# Mutating a minibinder against MJ1085

The target is the RNase NYN domain of MJ1085, an uncharacterized protein from Methanocaldococcus jannaschii.

Target sequence: RRIVIIDAISVLNNMHNLSPNSIENLIKKIKNAGFKNIITVMDTVTYYKIKGKDICRFLANECNIKVSKSKDEAYKLIIEYIKNFGALVISNASFKDYIIKDSKLFYKDIKEYIIPFIVENGE

Starting binder sequence: MSEREIRRLRRAAERAVATEDEEAMARAIIFASDNGSGGGSPRSNRLFLALLRFALRRVERREREQ

Structure prediction before any mutation:
Amino acid sequence: RRIVIIDAISVLNNMHNLSPNSIENLIKKIKNAGFKNIITVMDTVTYYKIKGKDICRFLANECNIKVSKSKDEAYKLIIEYIKNFGALVISNASFKDYIIKDSKLFYKDIKEYIIPFIVENGE
Amino acid sequence: MSEREIRRLRRAAERAVATEDEEAMARAIIFASDNGSGGGSPRSNRLFLALLRFALRRVERREREQ
Repeated sequence: RRIVIIDAISVLNNMHNLSPNSIENLIKKIKNAGFKNIITVMDTVTYYKIKGKDICRFLANECNIKVSKSKDEAYKLIIEYIKNFGALVISNASFKDYIIKDSKLFYKDIKEYIIPFIVENGE
Repeated sequence: MSEREIRRLRRAAERAVATEDEEAMARAIIFASDNGSGGGSPRSNRLFLALLRFALRRVERREREQ
């Protein structure tokens, strides 16, 4: 079963007026598309912004949460999921700075697993 | 990003899905709904589903060729 990663650093920090319903809607859409393996990846800064809030409890109940020490470590973890498991990644990050530079073809292959997003109705 | 630009990107994604233009779909951006109470509009949901499933088919095809 294909893993879908939500880059919560990108999703939570780039959304204006984000609510638990916005993340809930995203997860429902991913599940309705047939994906059951959802992992939310973030750094400790992002985690502490939501710790103790309804959105954090929702994420813990509906998917796996992975919290890395830093943004750099979170994005390196995401790349390892792509490399080792072929995870699809919802993220607006470029990832260029986090790819091992011993193969140009590796970056080209990674890019196809990354799915950028925008938020509509977020006015 | 302005509301005008968001509408432009959505129309481009809808055209790509409607015409089955795979190169345009590869460039399209998945839309998340932030309307607060449910799974978004039916229009937004159909677009999201089409683009996410296309992304899956494309990576599966590449994996078979390797």

All structures and binding effects described here come from computation, not from measurement.

## Step 1: Ile6→Leu

What is the call on Ile6→Leu in the binder's first helix: keep, cut or indifferent?

Indifferent; predicted binding is flat. Ile6 rests against target Ile118, whereas leucine lies against target Glu120. The similar side chain appears to trade one contact for another of equal worth. The starting design remains the parent, the best design so far, on which the next mutation is made.

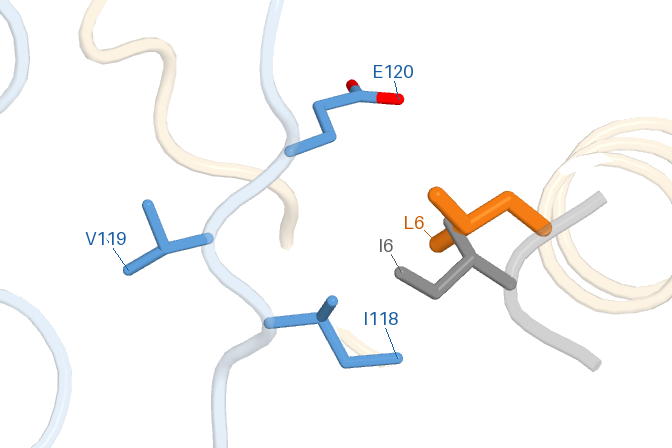
Ile6→Leu near target Ile118, Val119 and Glu120, with the old side chain gray, the new one orange and the target's residues blue. These views use one predicted model apiece and draw its polar contacts as dashes; the text counts only contacts that most of the models share.

## Step 2: Val59→Met

Would Val59→Met, in the binder's third helix, help or hurt the interaction?

It is predicted to hurt badly. Val59 sits against target Leu88 and Tyr113, and with methionine the binder cannot be placed reliably on the target. The spot may suit a short, branched side chain and lack room for a longer one. Val59 stays.

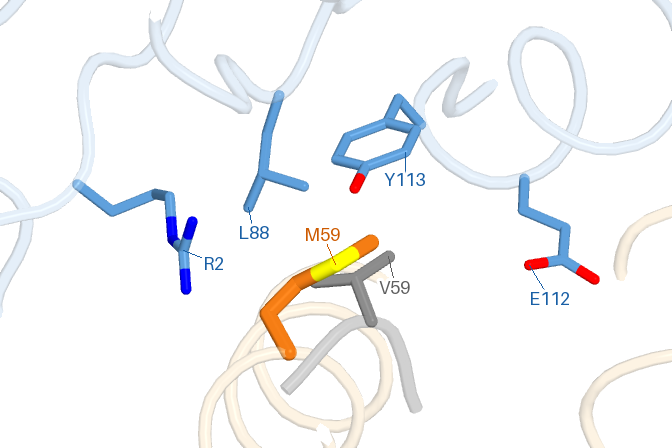
Val59→Met with target Arg2, Leu88, Glu112 and Tyr113.

## Step 3: Ile6→Val

With Ile6→Val, is binding increased, decreased or unchanged?

Essentially unchanged, by prediction. Valine, though a carbon smaller, keeps the contact with target Ile118 and also touches target Glu120. Since isoleucine, leucine and valine fare alike, the exact aliphatic shape seems to matter little here. The parent keeps Ile6.

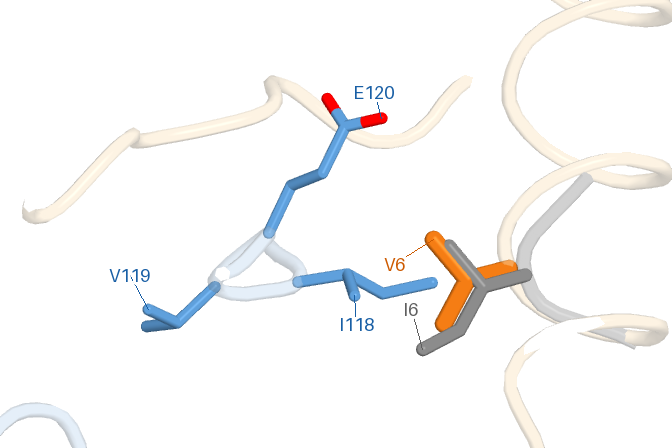
Ile6→Val with target Ile118, Val119 and Glu120.

## Step 4: Ala32→Leu

You need a binder at least as good as the parent. Does Ala32→Leu, in the binder's strand, clear that bar?

Yes, and it is predicted to surpass it. Ala32 forms backbone hydrogen bonds with target Ile118 and Glu120, pairing strand with strand. Leucine preserves these and reaches target Val11, Leu26 and Phe117, probably covering hydrophobic surface that alanine is too short to bury. Leu32 is carried forward.

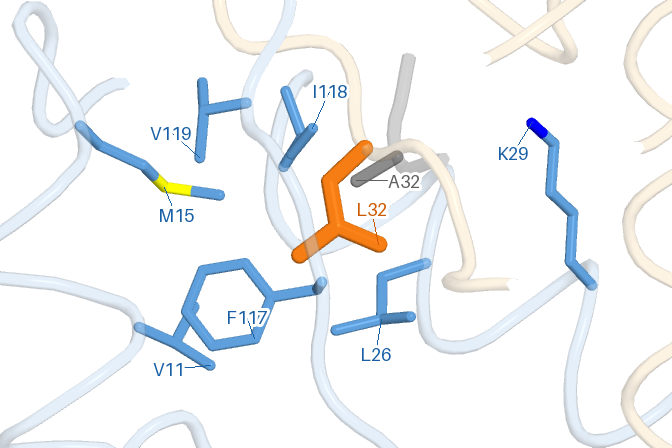
Ala32→Leu among target residues including Val11, Leu26, Phe117 and Ile118.

## Step 5: Phe31→Leu

Would ordering Phe31→Leu, next door on the strand, give you a better binder?

No, the prediction is a far worse one. Phe31 lies across target Ile118 and Glu120, and the leucine variant yields no trustworthy complex. The broad aromatic ring may cover the target's strand in a way leucine cannot. Phe31 is retained.

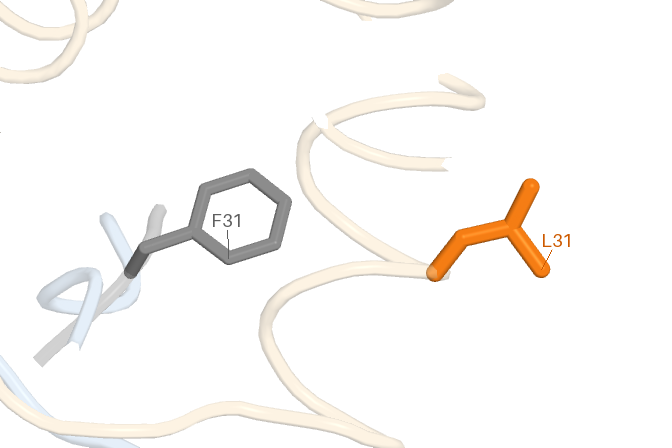
Phe31→Leu, with the old binder overlaid on the new pose and no target residue near enough to draw.

## Step 6: Ile30→Leu and Asp34→Ala

Assume Ile30→Leu in the strand and Asp34→Ala in the following loop are introduced together. Is binding predicted to drop?

No, it is predicted to stay level. Leu30 keeps isoleucine's contacts with target Ile90 and Ile115 and its backbone pairing, but loses target Phe117. Ala34 gives up aspartate's hydrogen bonds to target His16 and its packing against target Met15 and Val119, while gaining a backbone bond to target Glu120. This step alone cannot tell harmless mutations from effects that cancel. The parent is unchanged.

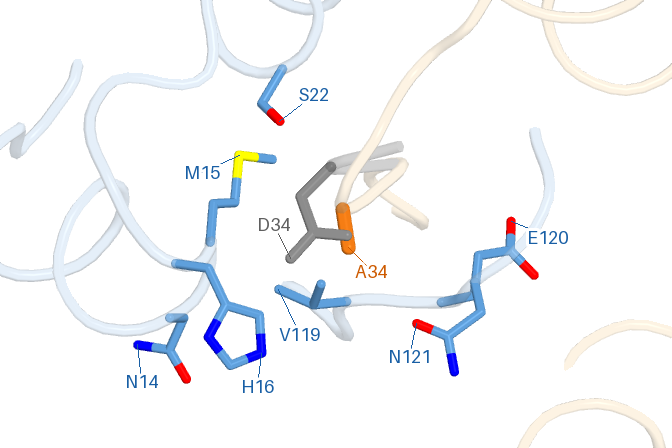
Asp34→Ala with target residues including Met15, His16, Ser22, Val119 and Glu120.

## Step 7: Asn35→Tyr

Keep, cut or indifferent: where does the loop mutation Asn35→Tyr belong?

Indifferent; computed binding hardly moves. Asn35 only grazes target Ser22, while tyrosine lies against target Asn21 and Asn25 and hydrogen-bonds to target Asn25 and Lys29. Meanwhile, binder Asp34 loses its packing against target Met15 and Val119, which may offset the gain. Asn35 stays.

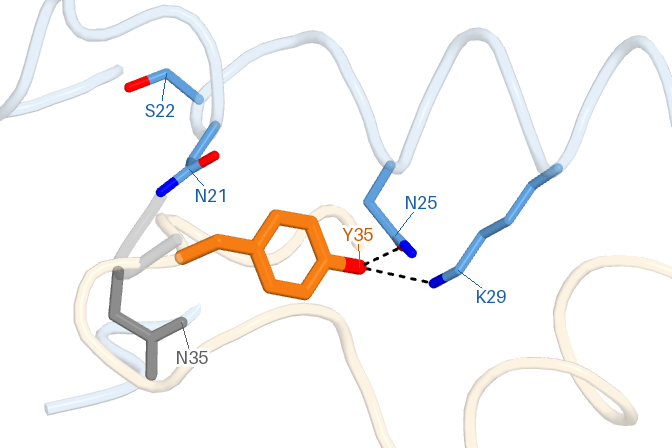
Asn35→Tyr with target Asn21, Ser22, Asn25 and Lys29.

## Step 8: Ile30→Leu

Would Ile30→Leu on its own help or hurt?

It is predicted to help. Both side chains touch target Ile90, Ile115 and Phe117, and the backbone bonds to target Pro116 and Ile118 persist, so these contacts do not explain the gain. Elsewhere, binder Ser33 gains a backbone hydrogen bond to target Ser22, and binder Leu56 meets target Leu88. The result suggests that Asp34→Ala cancels this benefit in step 6. Leu30 joins the parent.

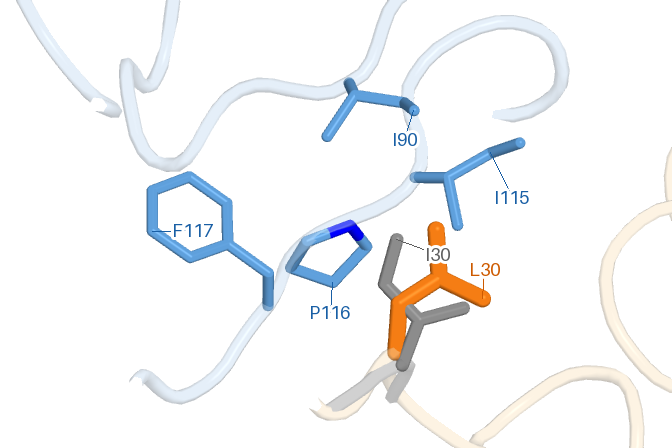
Ile30→Leu with target Ile90, Ile115, Pro116 and Phe117.

## Step 9: Glu63→Met

How would you classify binding after Glu63→Met, near the end of the third helix: increased, decreased or unchanged?

Sharply decreased, in the prediction. Glu63 forms a salt bridge with target Arg2 and a hydrogen bond with target Tyr113. Uncharged methionine cannot form the bridge and accepts hydrogen bonds poorly, which may be why no dependable bound arrangement emerges. Glu63 remains.

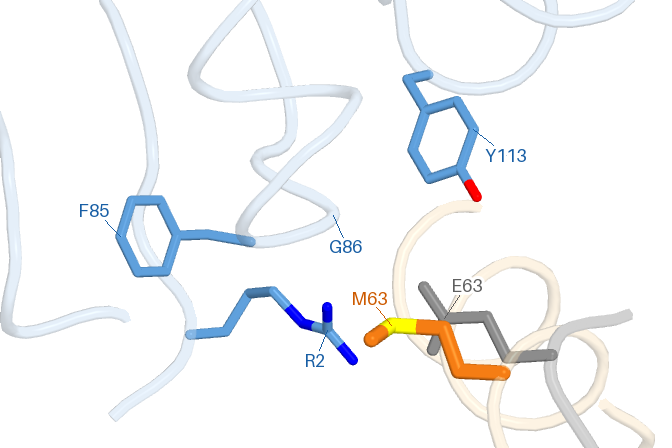
Glu63→Met with target Arg2, Phe85, Gly86 and Tyr113.

## Step 10: Ala55→His and Leu56→Ala

Is a variant with both Ala55→His and Leu56→Ala, in the third helix, at least as good as the parent?

Yes, and its predicted binding is slightly better. His55 touches target Ile115, as alanine does. Ala56 keeps leucine's contact with target Phe35 but loses target Arg2 and Leu88, and binder Glu60 gains a salt bridge with that arginine. The smaller side chain may leave room for the charges to pair, though neither mutation can be credited separately. Both are carried forward.

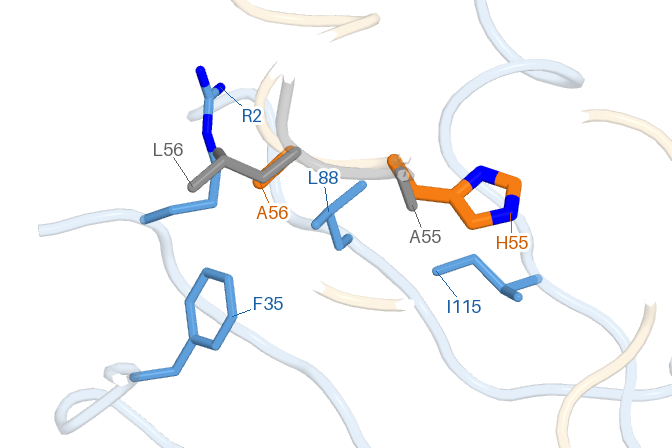
Ala55→His and Leu56→Ala with target Arg2, Phe35, Leu88 and Ile115.

## Step 11: Asp34→Ala

Would ordering Asp34→Ala alone, on the current parent, get you a better binder?

No, a much worse one is predicted, with no credible placement on the target. In the parent, Asp34 nestles against target Met15, His16, Val119 and Asn121 and hydrogen-bonds to the backbone of that histidine. Alanine's methyl group cannot make this bond, so the loop may lose an anchor. Step 6 also suggests a cost, but the contacts do not explain why it is so much larger here. Asp34 stays.

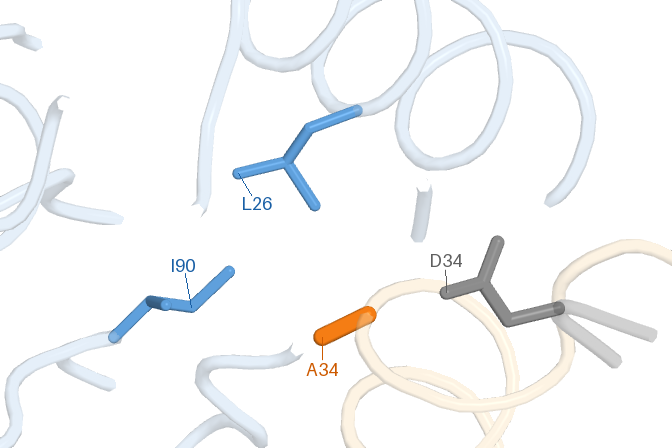
Asp34→Ala, with the old binder overlaid on the new pose and target Leu26 and Ile90 drawn.

## Step 12: Arg58→Lys

Suppose Arg58→Lys is introduced in the third helix. Is binding expected to fall?

No, it is expected to hold steady. Both residues form a salt bridge with target Glu112, and lysine replaces arginine's packing against it with a hydrogen bond to its backbone. Either positive side chain seems adequate. The parent keeps Arg58.

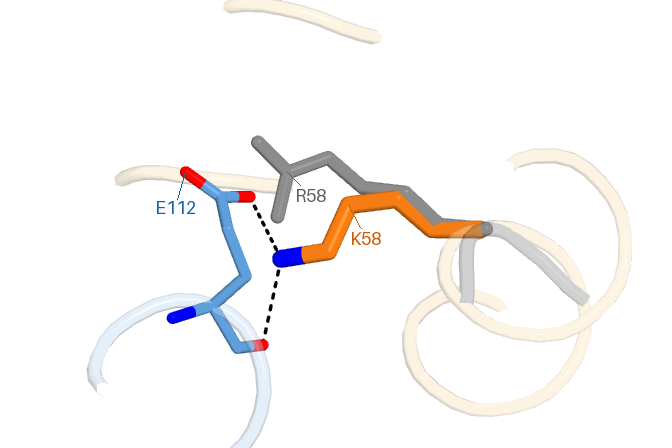
Arg58→Lys with target Glu112.

## Step 13: Leu32→Tyr

What is your call on Leu32→Tyr in the strand: keep, cut or indifferent?

Indifferent; modelled binding is about the same. Tyrosine retains the backbone pairing and the contacts with target Leu26 and Val119, exchanging target Phe117 for Lys29. Its ring plausibly covers this patch about as well as leucine does. Leu32 remains.

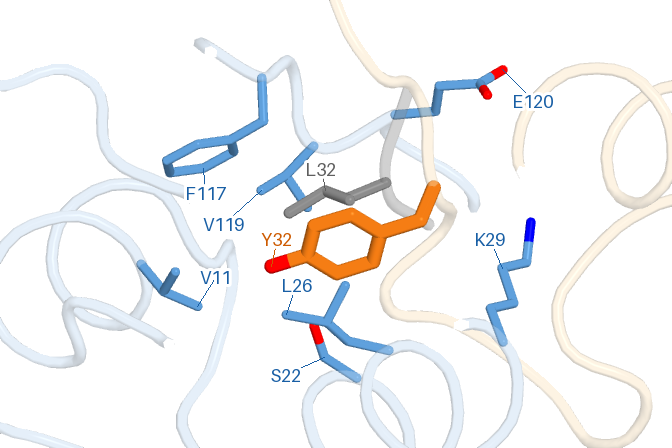
Leu32→Tyr among target residues including Leu26, Lys29, Phe117 and Val119.

## Step 14: Ile29→Pro

Would Ile29→Pro, in the loop leading into the strand, help or hurt?

It is predicted to help slightly. Ile29 touches target Pro116, Phe117 and Ile118, and proline keeps the contacts with Phe117 and Ile118. No new contact accounts for the gain. Proline restricts the backbone, so it may steady the entry to the strand. Pro29 is adopted.

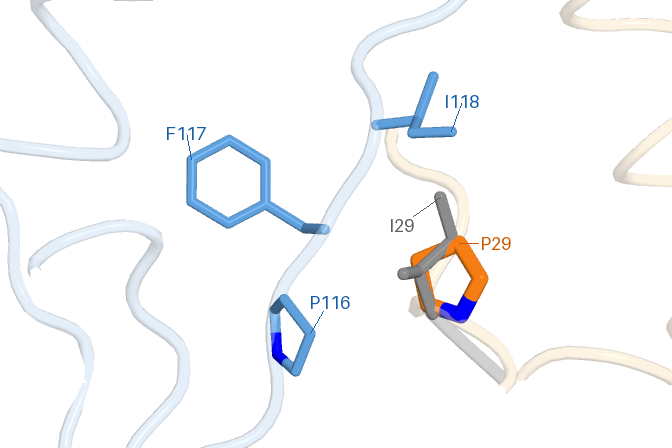
Ile29→Pro with target Pro116, Phe117 and Ile118.

## The design with Ile29→Pro, Ile30→Leu, Ala32→Leu, Ala55→His and Leu56→Ala

The step 14 variant is the best of the series. Its interface is modelled with confidence, and it is predicted to bind far better than the starting design.

Final sequence: MSEREIRRLRRAAERAVATEDEEAMARAPLFLSDNGSGGGSPRSNRLFLALLRFHARRVERREREQ

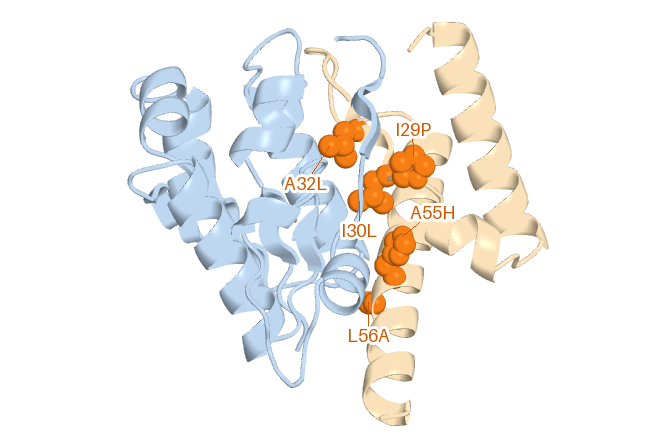
The whole final complex, with the target pale blue, the binder pale orange and side chains that differ from the start as orange spheres.

## What this target wants from a binder

The predictions favor a binder strand whose backbone pairs with target Pro116, Ile118 and Glu120. Along the binder, they prefer leucine to isoleucine at 30, phenylalanine to leucine at 31, and a bulky side chain at 32, where leucine or tyrosine reaches the hydrophobic patch around target Leu26. On either side of the strand, proline at 29 offers a slight advantage, and aspartate at 34 appears to secure the loop near target His16.

The binder's third helix supplies the other main surface. Its Phe48 and Leu52, untested here, lie against a target patch that includes Leu26, Ile30 and Phe35. The predictions favor compact valine at binder position 59, against target Leu88 and Tyr113, and glutamate at 63, facing target Arg2. Binder His55 and Ala56 help slightly as a pair, and either arginine or lysine serves at 58.

Binder positions 6 and 35 tolerate the replacements tried, without predicted gain. The mutations to avoid are Phe31→Leu, Asp34→Ala, Val59→Met and Glu63→Met: each, made alone, brings a large predicted loss of binding.